# Nanobody substitutions against a Variovorax DUF1488 family protein

The site on this Variovorax DUF1488 family protein posed a mixed chemical problem. Its helices placed nonpolar side chains beside charged ones, and its loops exposed backbone groups, so a binder had to cover greasy surface while leaving polar atoms with partners. All structures here were modelled, and every effect on binding should be read as a prediction, not a measurement.

Target sequence: MDFEGIYCFDTASVRLAVYPDGPQGARVVAQISEDTLHDGFGTREVGHRLLDVCKNNFRAIELAAVARYRTNKRQSVITLTLGDFTVHRSAQAANEAMRTTREDDAIAA

Starting nanobody: QVQLVESGGGVVQPGRSLRLSCAASGFTFNVFGSGWYRQAPGKQRELVASIEGGSGRTVYADSVKGRFTISRDNSKNTMYLQMNSLKPEDTAVYYCARSLPTVGDTVQEVDYWGQGTQVTVSS

Folding the sequences together gives this model.
């Protein structure tokens, strides 16, 4: 998926697109403030340079945005905050996932 | 730009202790979930312990519960694994990892791994 993002000076934030249902589905706009990127991603970059931070972390940003989208599909712009990047999972579920190869990866091979 | 560097591995006798460290850059442990994984020869990589961003809630594999303790020092952006009462079956390469955000009931994926540190427990 090509990265689609811009830096918005008016709000000091990055706006970017995600496709929760794949490239043929809905295009959803997520927004992340410069302050959130600094605090969560350990960066001192500012302005347009924050686009590279978002590119390097896009999978995490995408999953956070998709999770928000699926709880309320009527949102116009999804604003991500620090809490959207926290994770908790059981050791048993994690071990099971590592034991089984992803089926999508096997099909693509 | 995301980096995870493990240290503290070594060769020890059964019953001894080791403490592993994971220094991170490019993200903060107080926000992102993270954990320790291990891979023994011929086996799949498995989660040993995890710590949630924010709250700091922890989860342990049954095989290490009561013996291992995961912790973090947010001021140093460093995560630790205290390993007590080590057994030969704990022999593995230990990796620290950054976890992706949880999506519903799905299993948590890892997007960044450290290079690993060897722990060998033998008499």
């Amino acid at each position: 998926m090509d990265f689609e993002g811009i830096y918005c000076f008016d709000t000091a934030s990055v706006r970017l697109a995600v496709y929760p249902d794949g490239p043929q589905g809905a295009r959803v706009v997520a927004q992340i403030s410069e302050d959130t990127l600094h605090d969560g991603f350990g960066t001192r970059e500012v302005g347009h340079r924050l686009l590279d931070v978002c590119k390097n972390n896009f999978r995490a940003i995408e999953l956070a945005a998709v999770a928000r989208y699926r709880t309320n599909k009527r949102q116009s712009v999804i604003t991500l905050t620090l809490g959207d990047f926290t994770v908790h999972r059981s050791a048993q579920a994690a071990n099971e996932a590592m034991r089984t190869t992803r089926e999508d990866d096997a099909i693509a091979a | 730009q995301v980096q995870l560097v493990e240290s503290g591995g070594g060769v020890v006798q059964p019953g001894r202790s080791l403490r592993l460290s994971c220094a991170a850059s490019g993200f903060t442990f107080n926000v992102f979930g993270s954990g320790w994984y291990r891979q023994a020869p011929g086996k799949q990589r498995e989660l040993v312990a995890s710590i949630e961003g924010g709250s700091g809630r922890t989860v342990y594999a049954d095989s290490v519960k009561g013996r291992f303790t995961i912790s973090r020092d947010n001021s140093k952006n460093t995560m630790y694994l205290q390993m007590n009462s080590l057994k030969p079956e704990d022999t593995a390469v230990y990796y620290c990892a950054r976890s992706l955000p949880t999506v519903g009931d799905t299993v948590q994926e890892v997007d960044y791994w450290g290079q690993g540190t060897q722990v060998t427990v033998s008499s």

Numbering ran sequentially along each chain, and residues belong to the nanobody unless marked as the target's. Each step was built on and compared with the reference, the best design up to that point.

Step 1. F32Y+E109W replaced a CDR1 ring lying against target F41, A60 and F85 and a CDR3 carboxylate paired with target R59. Predicted affinity was greatly lowered, and no reliable pose emerged. Burying a hydroxyl or breaking the salt bridge could each have been responsible.

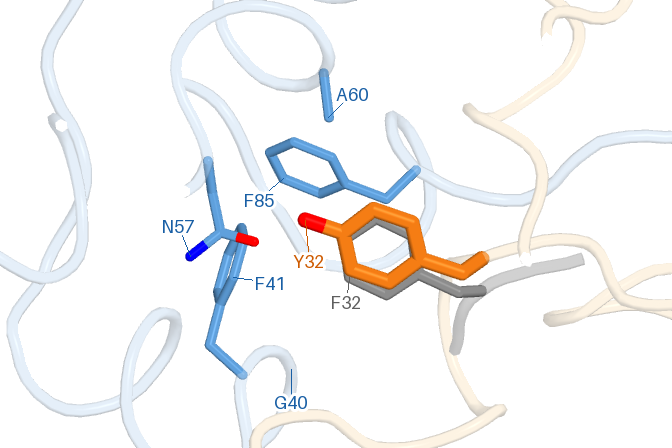
F32Y overlaid on the reference pose, with the old side chain gray, the new one orange, and target residues including F41, A60 and F85 blue. Dashes in these pictures mark polar contacts in a single prediction; the text goes by what most predictions agree on, which may be fewer bonds.

Step 2. L100W enlarged a CDR3 leucine that rested on target R59, A60 and L63. Modelled affinity afterwards was much reduced. The variant could not be placed with confidence; the indole was probably too bulky for this helical surface.

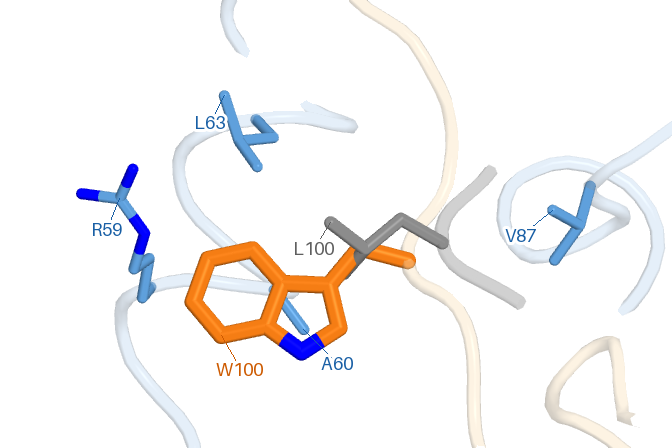
L100W with target R59, A60, L63 and V87.

Step 3. G53N added a side chain where CDR2 grazed target T86 and V87. With it installed, the nanobody was predicted to be a far inferior binder. Its pose was uncertain, perhaps because the loop needed glycine's small size or backbone freedom.

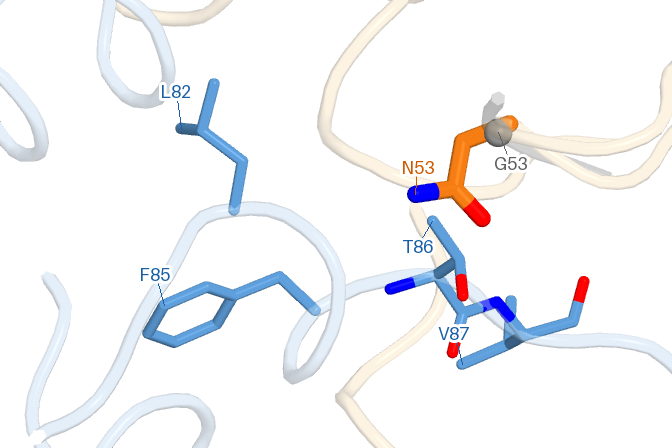
G53N overlaid on the reference pose near target T86 and V87.

Step 4. V31I+F32S altered CDR1, where V31 met target G40 and L82 and F32 met target F41, A60 and F85. Computed affinity came out far behind the reference, with no dependable pose. Loss of the ring was a plausible cause, although the added bulk at 31 could not be excluded.

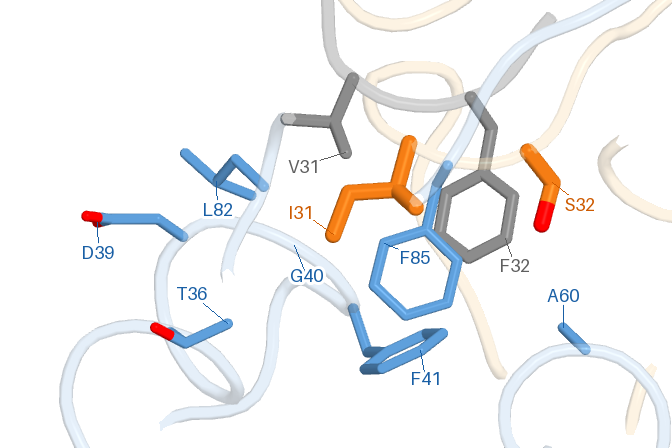
V31I+F32S with target G40, F41, A60, L82 and F85.

Step 5. F32L+T102S changed the same ring and a CDR3 threonine that brushed target V87 and H88. Expected affinity fell steeply, and the binding mode was unresolved. Every variant lacking F32 had fared badly, suggesting a preference for a flat, nonpolar ring, but each carried a second substitution.

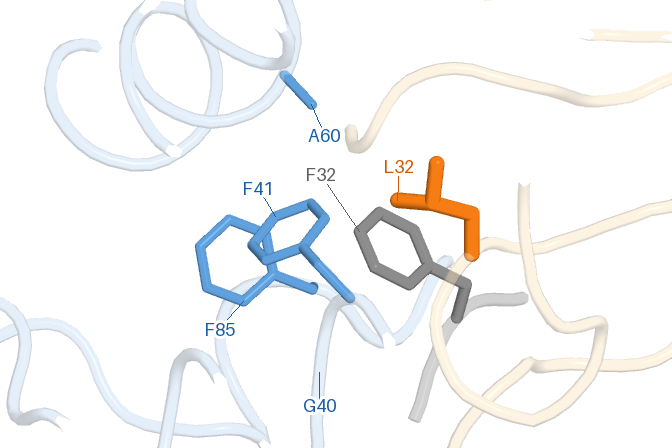
F32L with target G40, F41, A60 and F85.

Step 6. G53F put an aromatic ring on the glycine bordering target T86 and V87. Predicted affinity was sharply reduced, and no convincing complex formed. A nonpolar group thus fared as poorly as the amide, pointing to space or backbone shape as the constraint.

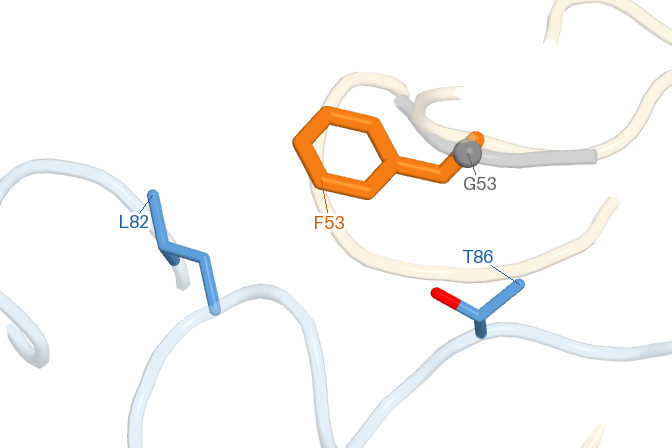
G53F with target L82 and T86.

Step 7. G53Y placed tyrosine at that same light contact with target T86 and V87. The result was modelled as a much poorer binder, without a trustworthy pose. A hydroxyl on the ring presumably did nothing to relieve crowding.

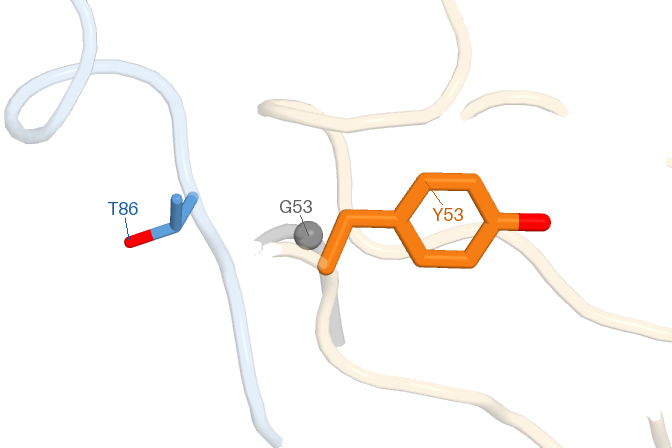
G53Y overlaid on the reference pose beside target T86.

Step 8. V31F+E109D enlarged the valine against target G40 and L82 and shortened the acid paired with target R59. Computed affinity came out behind the reference. The pose was indeterminate, leaving both crowding by the ring and the shorter reach of aspartate as possible explanations.

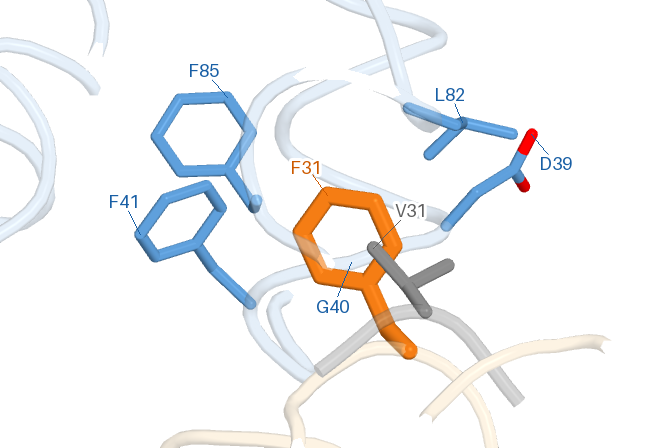
V31F with target G40, F41, L82 and F85.

Step 9. R98L+P101V replaced an arginine hydrogen-bonded to target N57 and a proline seated on target A60 and F85. Predicted affinity was greatly lowered, with no reliable placement. Leucine's side chain cannot hydrogen-bond and valine lacks proline's rigidity, so either may have unsettled CDR3.

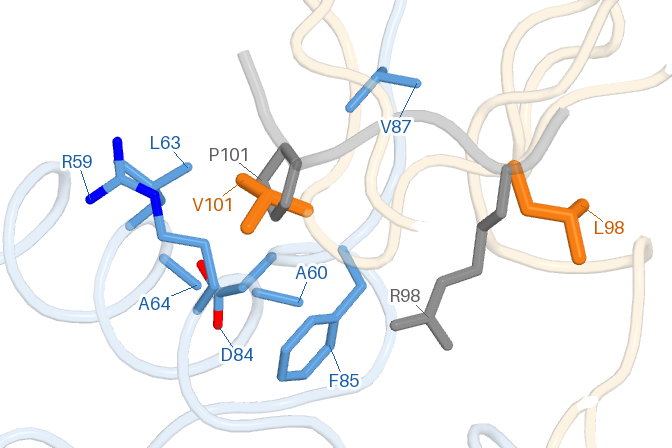
R98L+P101V overlaid on the reference pose near target R59, A60, L63 and F85.

Step 10. Q108Y exchanged a CDR3 glutamine that leaned on target R89. Modelled affinity was essentially unchanged, and the starting design remained the reference. The tyrosine found no lasting partner, suggesting that the glutamine contact had contributed little.

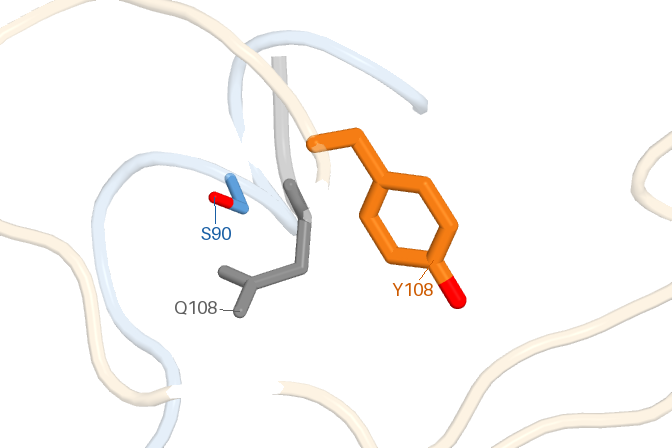
Q108Y near target S90, with the reference overlaid on the variant's pose.

Step 11. S99M lengthened a CDR3 serine that scarcely reached target V87. With it installed, the nanobody was predicted to be a superior binder and became the reference. M99 lay against target H88, and T102 gained contact with target R89. The flexible, nonpolar chain probably covered surface beyond serine's reach.

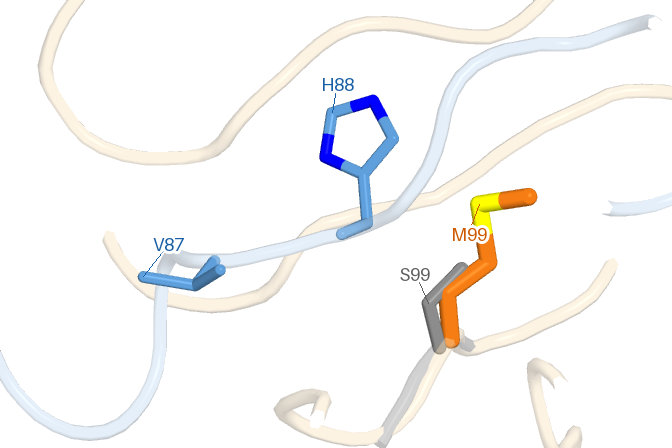
S99M with target V87 and H88.

Step 12. T28Q+E52Q changed a CDR1 threonine hydrogen-bonded to the backbone of target D39 and G40, and a CDR2 glutamate now resting on target H88. Computed affinity came out ahead, and both substitutions were carried forward. Q28 lost the bond to target D39 but kept its backbone bond to target G40 and settled against that residue, while Q52 stayed on target H88. Closer packing or removal of a partly buried charge might have helped.

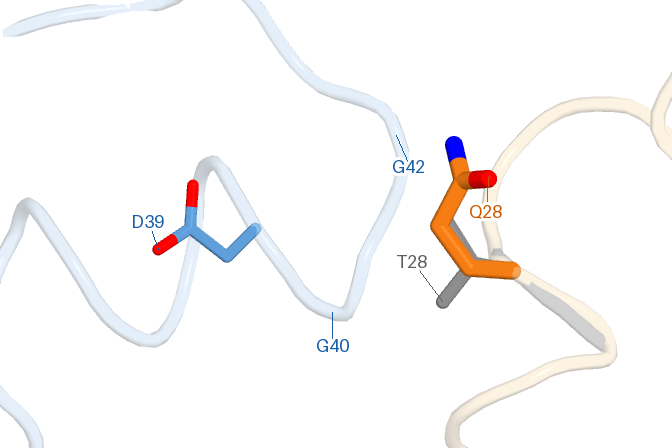
T28Q near target D39, G40 and G42, with the earlier binder overlaid on the variant's pose.

Step 13. G33L+T102R enlarged a CDR1 glycine skirting target F85, T86 and H88, and a threonine that touched target H88 and R89 and shared a backbone hydrogen bond with target V87. Expected affinity dropped steeply, and no credible pose remained. Either larger side chain may have obstructed the target loop.

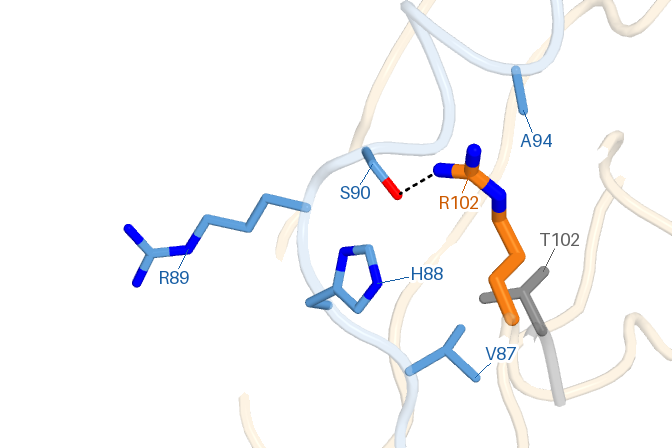
T102R with target V87, H88, R89 and S90.

Step 14. E109R reversed the charge of the residue salt-bridged to target R59. Predicted affinity was reduced. R109 sat near that arginine and the pose shifted: F27 gained a backbone bond to target F41, but contacts including V103 with target L63 were lost. Repulsion replacing attraction was the likely cause.

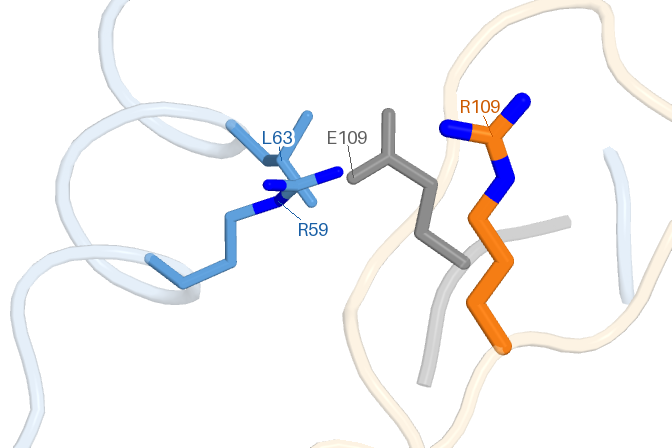
E109R with target R59 and L63.

Step 15. Q52E+R57Y restored the acid at the position touching target H88 and replaced a CDR2 arginine with no persistent target contact. The variant was modelled as a roughly equivalent binder and was not retained. E52 still met target H88, M99 no longer did, and Y57 found no partner. Unless the substitutions offset each other, charge at 52 appeared to matter little.

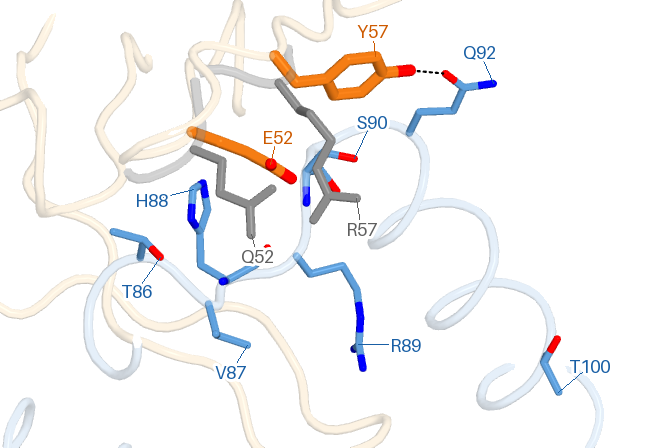
Q52E+R57Y with target T86, V87, H88 and Q92.

Step 16. Q28L+I51L changed the glutamine held against target G40 and a CDR2 isoleucine at the fringe of target H88. Computed affinity trailed the reference. L28 touched target G42 and lost the backbone bond to target G40, while L51 remained marginal. F27 gained a backbone bond to target F41, but V103 left target L63, V66 and R70, suggesting that one or both substitutions disturbed the seating of CDR3.

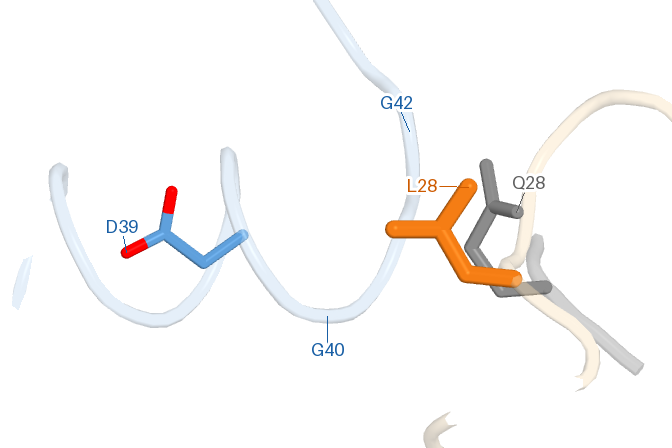
Q28L with target D39, G40 and G42.

Step 17. N30S+Q108S shortened a CDR1 asparagine without a stable target contact, and a glutamine that now touched target H88 and R89 and hydrogen-bonded to the latter's backbone. Predicted affinity was raised, making this the reference. S30 remained unengaged, whereas S108 added a backbone-to-backbone bond with target R89. Q52 and G53 gained bonds to the backbone of target H88 and T86, respectively, and V59 reached target Q92. The smaller residue at 108 may have let the target loop approach, though its effect was not separated from that of N30S.

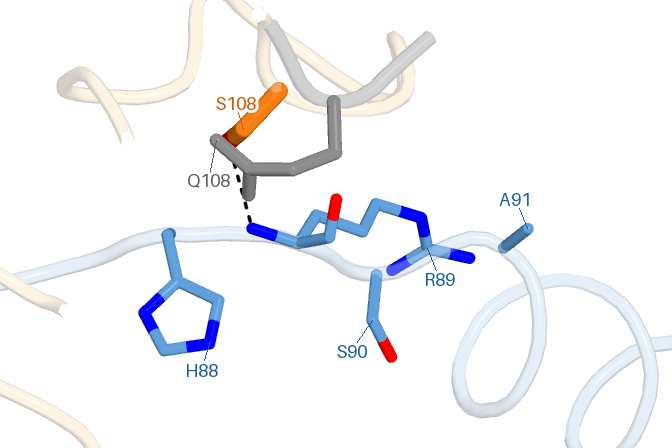
Q108S with target H88, R89, S90 and A91.

Step 18. I51L+G53Q altered the isoleucine grazing target H88 and the glycine now backbone-bonded to target T86. Modelled affinity was much reduced. Q53 touched target T86 without that bond, L51 made no lasting contact, and S50 and Q52 lost hydrogen bonds to target H88. Given the single substitutions at 53, the glutamine was the likelier cause.

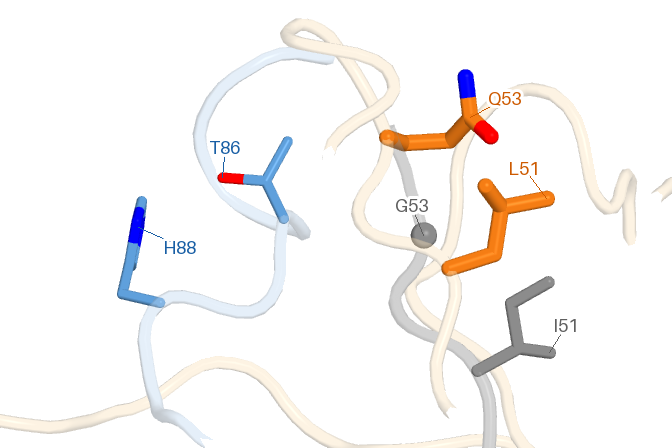
I51L+G53Q with target T86 and H88.

Step 19. S108G removed the side chain of the serine that met target H88 and hydrogen-bonded to the backbone of target R89. The nanobody was predicted to be a far inferior binder. G108 disengaged and the pose shifted, parting F32 from target A60 and S50 from target H88. Since tyrosine had lost contact here without penalty in an earlier background, glycine's flexibility may have mattered alongside the missing hydroxyl.

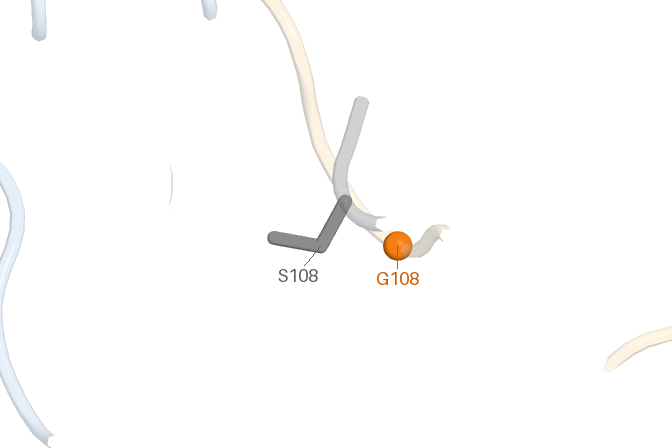
S108G with the reference overlaid on the variant's pose and no target residue near enough to draw.

The best design overall came from step 17 and carried T28Q+N30S+E52Q+S99M+Q108S. It was predicted to bind far better than the start, with a confidently modelled interface.

Final nanobody: QVQLVESGGGVVQPGRSLRLSCAASGFQFSVFGSGWYRQAPGKQRELVASIQGGSGRTVYADSVKGRFTISRDNSKNTMYLQMNSLKPEDTAVYYCARMLPTVGDTVSEVDYWGQGTQVTVSS

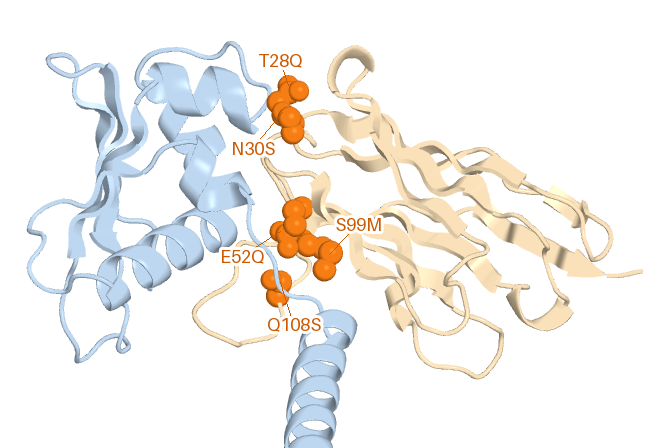
The final complex, with the target pale blue, the nanobody pale orange and side chains differing from the start as orange spheres.

On the target's helices, the predictions favored closely fitted nonpolar side chains: F32 and P101 over target A60 and F85, V31 on target L82, and L100 and V103 around target L63. Polar contacts bordered this patch, with an acid at 109 facing target R59, R98 bonded to target N57 and the backbone of Q28 bonded to target G40. Framework D62 and K65 formed salt bridges with target R99 and E96, respectively, though neither was varied.

Along the target loop around H88, the predictions favored methionine over serine at 99, glycine at 53 and serine at 108, with backbone hydrogen bonds from positions 53, 102 and 108. Position 52 appeared to accept an amide or an acid. They disfavored every side chain tried at 53, tryptophan at 100, arginine at 109 and glycine at 108. Replacing F32 also looked costly, although that evidence came only from paired substitutions.